# Minibinder design against a Toxocara canis Vps5 domain-containing protein

Target sequence: MGDMEQMLNPLLRAVETIASYRRELSTNSRSFSKALSMLASCEENTALARALSHLTEAHENVAQQYAIQAERDTALLTELINEQLHIILTLKELFFERVKVWQNWQAAQQSLSKKKELKARYELAGRADRANQAKDEVTNVRVFASFWFYFIHL

Starting binder sequence: GREERRFERRFERRREQRRFIRRFLEDKLRRRKEAIKIFEKGQKVFFKMDRIGGDDDDREEYDELYEELMDLRRELRRLQRDFRRKERRFRRQ

A model of the two together, with the target as the first chain:
């Protein structure tokens, strides 16, 4: 899980870098179109002026397509990568929550073992009053240990 | 064209699938956190019962705590059953 996260972050940065270059291309194409438009407005030859105006329009269209592509591709790839990262992080949290409950259950099992030993000691000493109290304690630990059964099947 | 619409439809289906999976996993995490809170409450009740011991002087409090422990177990069982139902629905989709 950590390996996928480590690979997805560099990929996200690469996508953003490509989008940045495409925005620069759009800006440069727009500047070139402006220069062509100025040249067309100064040209006295009607056929040449018309050709320059067509070229101006073409480069404006190219500039717009670079800008649209940069935003569209960035949105698609960034959204995909971020959704995968969210899924990976959620799975990681689910794993750690399960480990936490297992640790708590192990502590409860150790407590149960100690209380069973105490009950046995009171029974051997002939302390029926204390043995009956220890029996109640074992019953309570058994009920609490059953919480783990319901949680483990989550 | 036709190829662009086909690609866009496939991409939208995959996007909706990813959102569905994410929502299911986030709900699963939220319910596990709720179950952990119930588990921790049960642990506190259990240790308090152990501390007071069930002597005649404390018997009423002990019995109330035992009922609370049993209520928490029932709540945890309900959460487990609800989660299993949701997991079966998720697998079918």
């Amino acid at each position: 899980m950590g390996d996928m996260e480590q690979m997805l972050n560099p990929l996200l940065r690469a996508v953003e870098t490509i989008a940045s270059y495409r925005r620069e291309l759009s800006t440069n194409s727009r500047s070139f179109s402006k220069a062509l438009s100025m040249l067309a407005s100064c040209e006295e030859n009607t056929a040449l002026a018309r050709a320059l105006s067509h070229l101006t329009e073409a480069h404006e269209n190219v500039a717009q397509q670079y800008a649209i592509q940069a935003e569209r591709d960035t949105a698609l790839l960034t959204e995909l990568i971020n959704e995968q990262l969210h899924i990976i992080l959620t799975l990681k949290e689910l794993f750690f929550e399960r480990v936490k409950v297992w640790q708590n259950w192990q502590a409860a099992q150790q407590s149960l073992s100690k209380k069973k030993e105490l009950k046995a000691r009171y029974e051997l000493a002939g302390r029926a009053d204390r043995a009956n109290q220890a029996k109640d304690e074992v019953t309570n630990v058994r009920v609490f240990a059953s919480f783990w059964f319901y949680f483990i099947h989550l | 064209g036709r190829e662009e619409r086909r690609f866009e439809r496939r991409f939208e289906r995959r996007r909706e699938q990813r959102r569905f999976i994410r929502r299911f996993l986030e709900d699963k995490l939220r319910r596990r956190k709720e179950a952990i809170k119930i588990f921790e409450k049960g642990q506190k009740v259990f240790f308090k019962m152990d501390r007071i011991g069930g002597d005649d002087d404390d018997r009423e409090e002990y019995d109330e705590l035992y009922e609370e422990l049993m209520d928490l177990r029932r709540e945890l069982r309900r959460l487990q059953r609800d989660f299993r139902r949701k997991e079966r629905r998720f697998r079918r989709q």

All structures and binding effects here come from computational prediction, not from experiment.

## From target L76 to the aromatic patch

The first step, F11R in binder helix 1, scores level with the starting design and is not kept. Arginine preserves the phenylalanine's contact with target L76 and adds a salt bridge to E79, with no evident benefit.

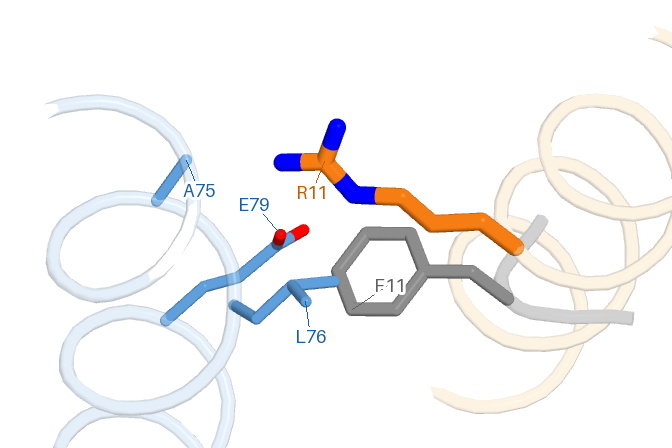
F11R beside target A75, L76 and E79, with the old side chain in gray, the new one in orange and target residues in blue. Only one of the repeated predictions is pictured each time, with dashes for its possible hydrogen bonds; a bond that most other predictions lack is treated as absent in the text.

I36K, further along helix 1, is predicted to improve binding and is carried forward. Isoleucine packs against target E97, V101 and F151, whereas lysine only grazes F151. Binder R32, E40 and M49 also lose contacts. A positive charge may suit the neighborhood of E97, but the contacts at this step do not explain the gain.

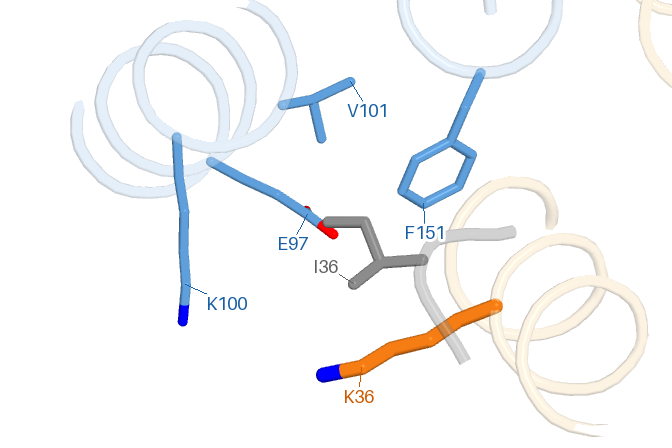
I36K with target E97, K100, V101 and F151.

In binder helix 2, L76W scores far below the best design so far and is dropped. Leucine rests against target F147 and Y150. With tryptophan, the complex cannot be modelled reliably, so crowding by the large ring is only a possible explanation.

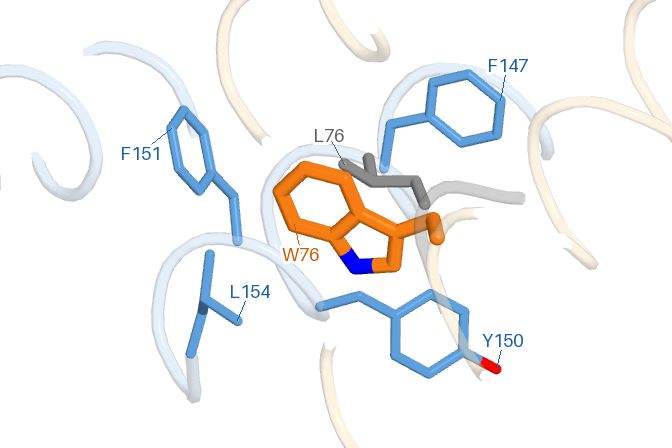
Binder L76W with target F147, Y150, F151 and L154.

F39I in helix 1 is expected to enhance affinity and joins I36K. Both side chains touch target F147 and W148, but isoleucine trades F144 for F151. Binder R32 regains a hydrogen bond to the target L94 backbone and reaches F151, while K36 settles against E97. A compact, branched side chain may fit more easily among these rings.

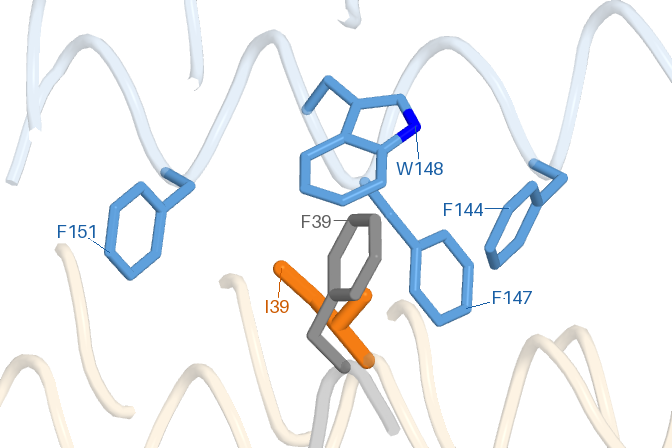
F39I among target F144, F147, W148 and F151.

Binder L76F is predicted to impair binding, so leucine stays. Phenylalanine keeps target Y150 but exchanges F147 for F151, and binder E26, L29 and K36 lose contacts. Together with the tryptophan result, this suggests that an aromatic ring fits poorly here and may displace the binder.

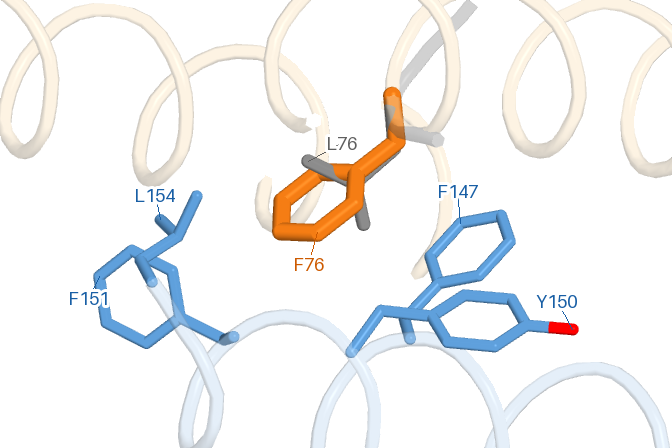
Binder L76F with target F147, Y150, F151 and L154.

## Around target L94 and N140

The next step combines K28R in helix 1 with G53S in the binder's loop. It scores above the best design so far, and both mutations are kept. Like lysine, R28 lies against target L94 near the similarly charged R98, but it adds a hydrogen bond to the L154 backbone.

Where glycine only brushes target Q133, S53 packs against D136 and hydrogen-bonds to N140. Binder D50 and G54 also gain hydrogen bonds, to N140 and D136 respectively, and R32 now touches L154. Either mutation could account for the gain, since neither is tested alone.

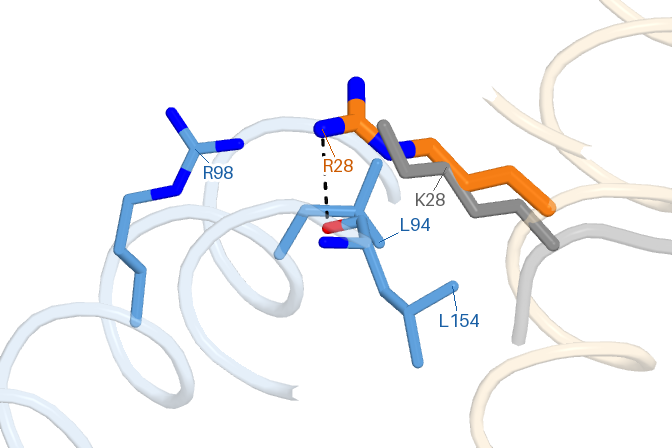
K28R with target L94, R98 and L154.

M49H, late in helix 1, is predicted to diminish binding sharply and is discarded. Histidine keeps methionine's packing against target N140 and adds a hydrogen bond to it. However, binder D50 and S53 lose their own bonds to N140, and S53 leaves D136. The rigid, polar ring may disrupt an arrangement that flexible methionine accommodates.

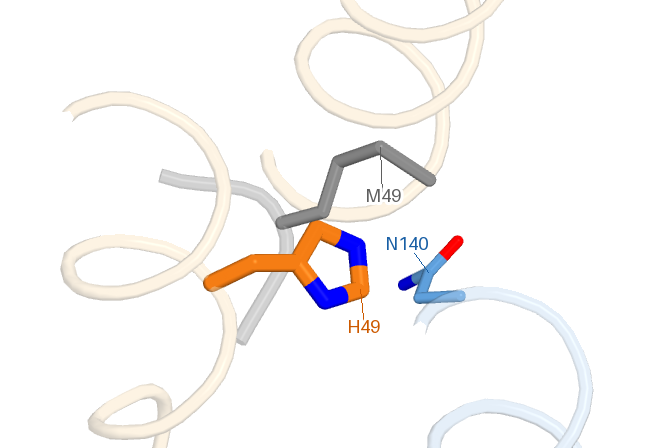
M49H beside target N140.

## Target Y150 and the stretch near E83

Reversing a charge in helix 2 with R77E leaves predicted binding about the same, and the mutation is not kept. Both side chains lie against target Y150, so this contact appears indifferent to the sign of the charge.

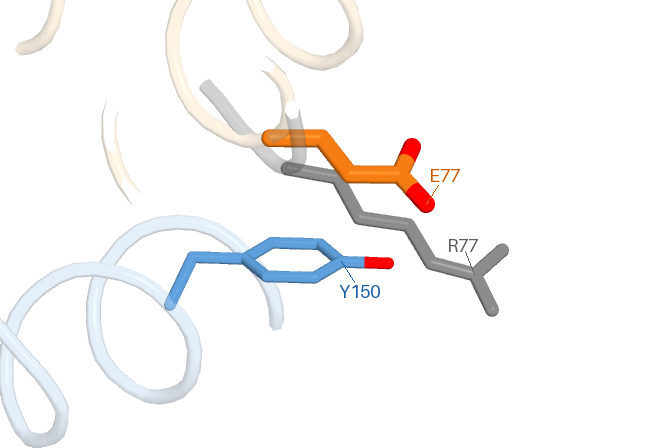
R77E beside target Y150.

R18K in helix 1 also scores alongside the best design so far, which stands. Arginine packs against target L80 and Q84 and forms a salt bridge with E83. Lysine gives up that bridge but touches L80, E83 and I87 and hydrogen-bonds to Q84, apparently an even exchange.

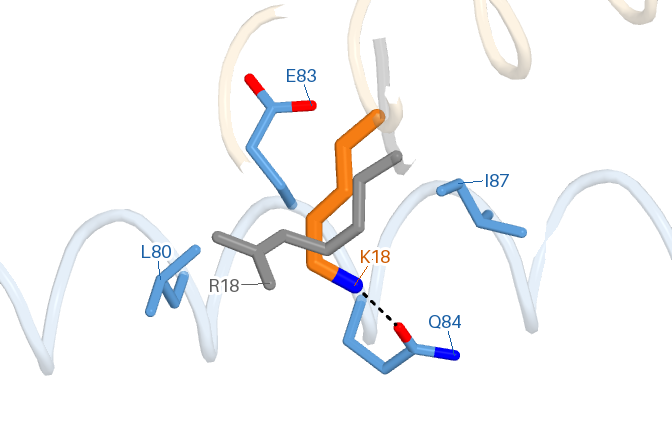
R18K with target L80, E83, Q84 and I87.

Pairing F46L in helix 1 with R73L in helix 2 has no clear effect on predicted affinity, and neither is retained. L46 keeps phenylalanine's contacts with target N140 and F144 but loses V141. L73 still lies against F147 and Y150, with packing on S146 in place of arginine's hydrogen bond. Leucine seems adequate at both sites, although opposing effects could cancel.

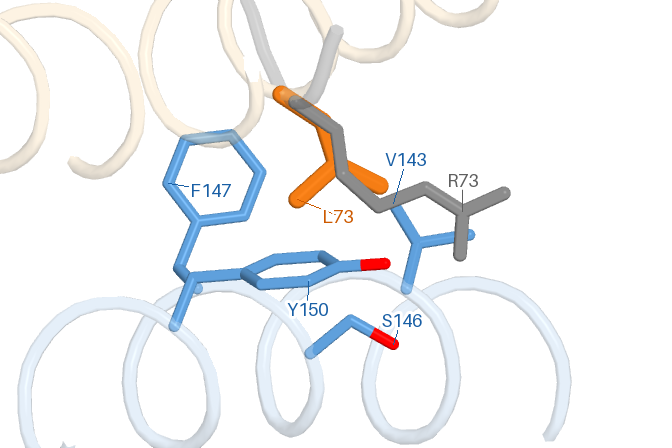
R73L with target V143, S146, F147 and Y150.

With R22I in helix 1, the score barely moves, so arginine stays. Its salt bridge to target E83 gives way to packing against E83, H86 and I87, while binder S53 loses contact with D136. The added packing may offset the lost charge pair.

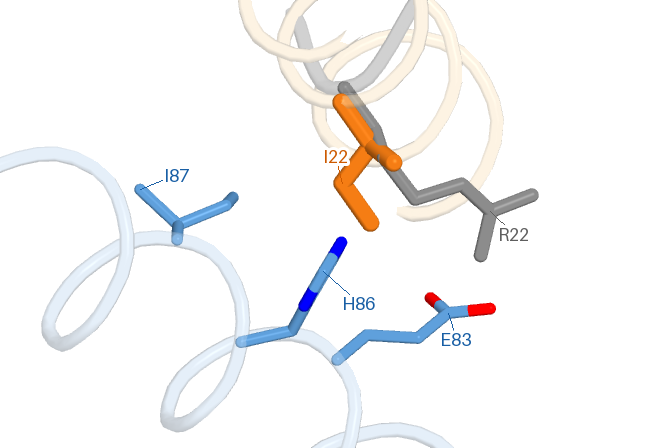
R22I with target E83, H86 and I87.

R15N, on the same helix, is predicted to be neutral and is set aside. The shorter asparagine scarcely reaches target E79, arginine's salt-bridge partner. Binder R18 also swaps its bridge to E83 for a hydrogen bond to Q84. Neither bridge appears essential.

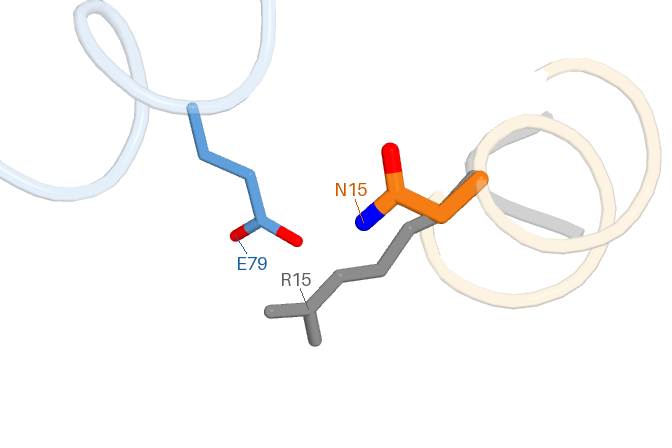
R15N beside target E79.

## Acidic neighbors and the target's C-terminal end

L29R in helix 1 scores on a par with the best design so far and is not adopted. Leucine packs against target T90, E93 and L94. Arginine keeps T90 and forms a salt bridge with E93, which may compensate for leaving L94.

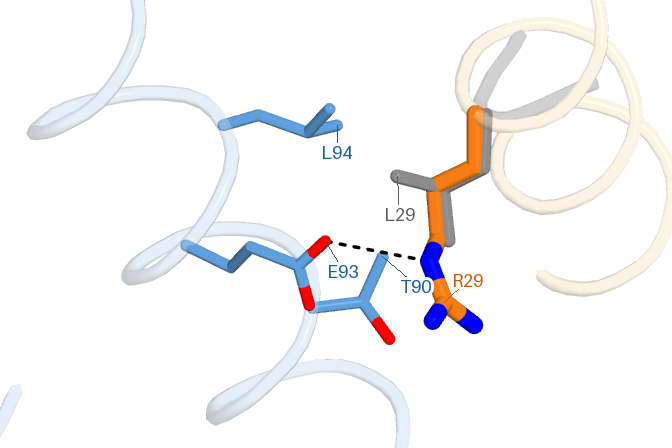
L29R with target T90, E93 and L94.

Predicted affinity holds steady with R19N, another helix 1 mutation that is left behind. Arginine's salt bridge to target E79 disappears, and asparagine makes only glancing contact with E83. As at binder position 15, the bridge seems to add little, perhaps because water competes for the charges.

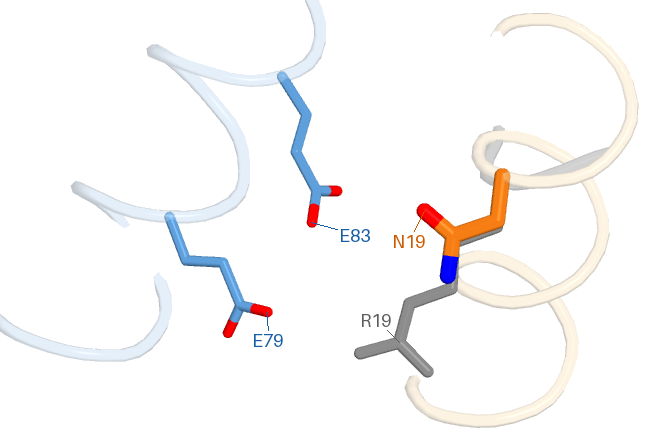
R19N with target E79 and E83.

D50S, near the end of helix 1, is not expected to change binding appreciably and is not kept. Serine removes a negative charge close to target E137 but also loses aspartate's hydrogen bond to N140, which it hardly touches. The two effects may balance.

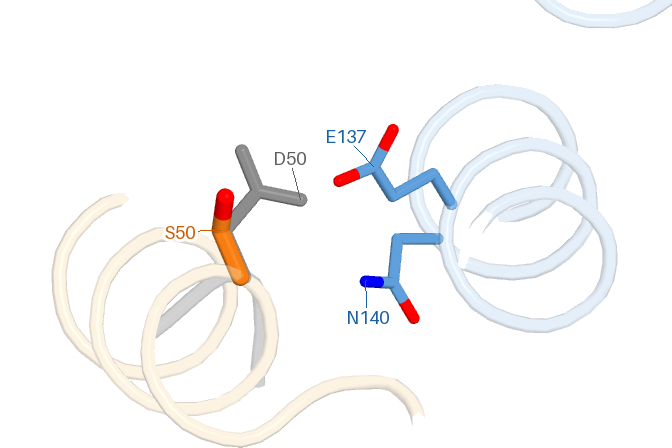
D50S with target E137 and N140.

Together, R73E and L76G in binder helix 2 are expected to reduce affinity greatly, and both are dropped. E73 keeps arginine's packing on target F147 and Y150, adds V143, and hydrogen-bonds to Y150 instead of S146. Glycine gives up leucine's contact with F147 and is left just skimming Y150. Binder I21, L29 and R32 lose contacts too. Glycine could leave a gap and destabilize the helix, but its effect cannot be separated from the charge reversal.

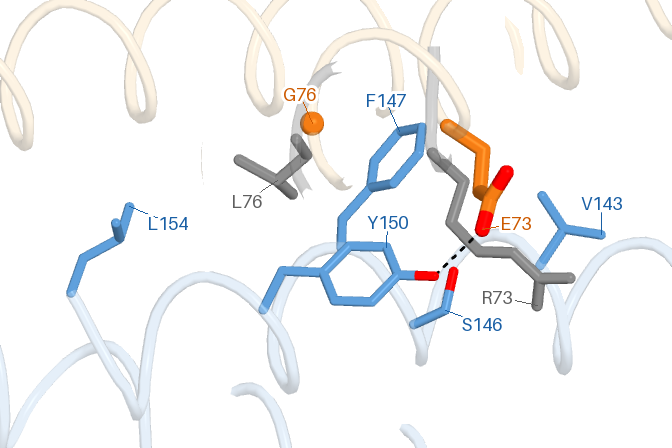
Binder R73E and L76G with target V143, S146, F147, Y150 and L154.

Binder L79I, also in helix 2, scores about the same as the best design so far and is not retained. Isoleucine turns a faint contact with target L154 into fuller packing, without a predicted gain.

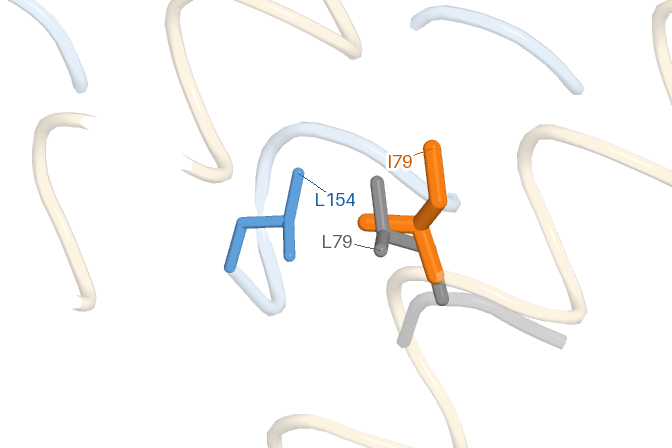
Binder L79I beside target L154.

## The whole interface

The best design overall carries K28R, I36K, F39I and G53S. It scores far above the start, and its interface is predicted with confidence. In this model, binder K36 and R32 both form salt bridges with target E97.

Final binder sequence: GREERRFERRFERRREQRRFIRRFLEDRLRRRKEAKKIIEKGQKVFFKMDRISGDDDDREEYDELYEELMDLRRELRRLQRDFRRKERRFRRQ

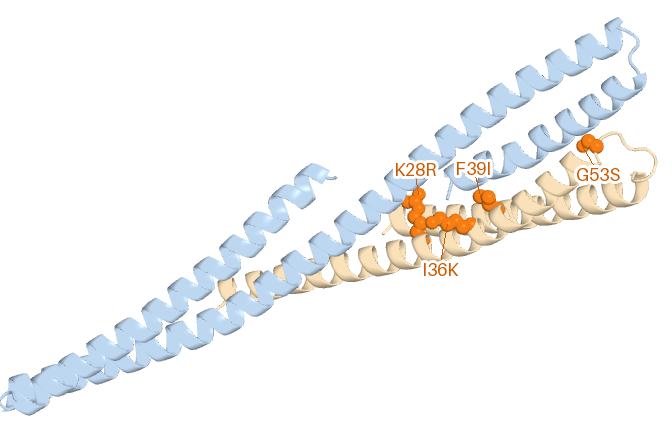
The final complex, with the target in pale blue, the binder in pale orange and side chains that differ from the start as orange spheres.

The predictions favor medium-sized aliphatic side chains against the target's aromatic patch of F147, W148, Y150 and F151: isoleucine at binder position 39 and leucine at 76. Aromatic replacements at binder 76 are disfavored, as is glycine there combined with glutamate at 73.

Near target L94, E97 and L154, the favored design has long, positively charged side chains at binder positions 28, 32 and 36, though R32 is never varied. At target D136 and N140, it has a small hydrogen-bonding serine at 53, supported only jointly with R28. Methionine is strongly preferred to histidine at 49, where the new hydrogen bond comes with the loss of neighboring ones.

The binder positions facing target L76 to I87 tolerate each replacement tried, and adding or removing individual salt bridges there makes little predicted difference. The predictions mainly reward a good fit at the aromatic patch and preservation of the polar contacts on either side of it.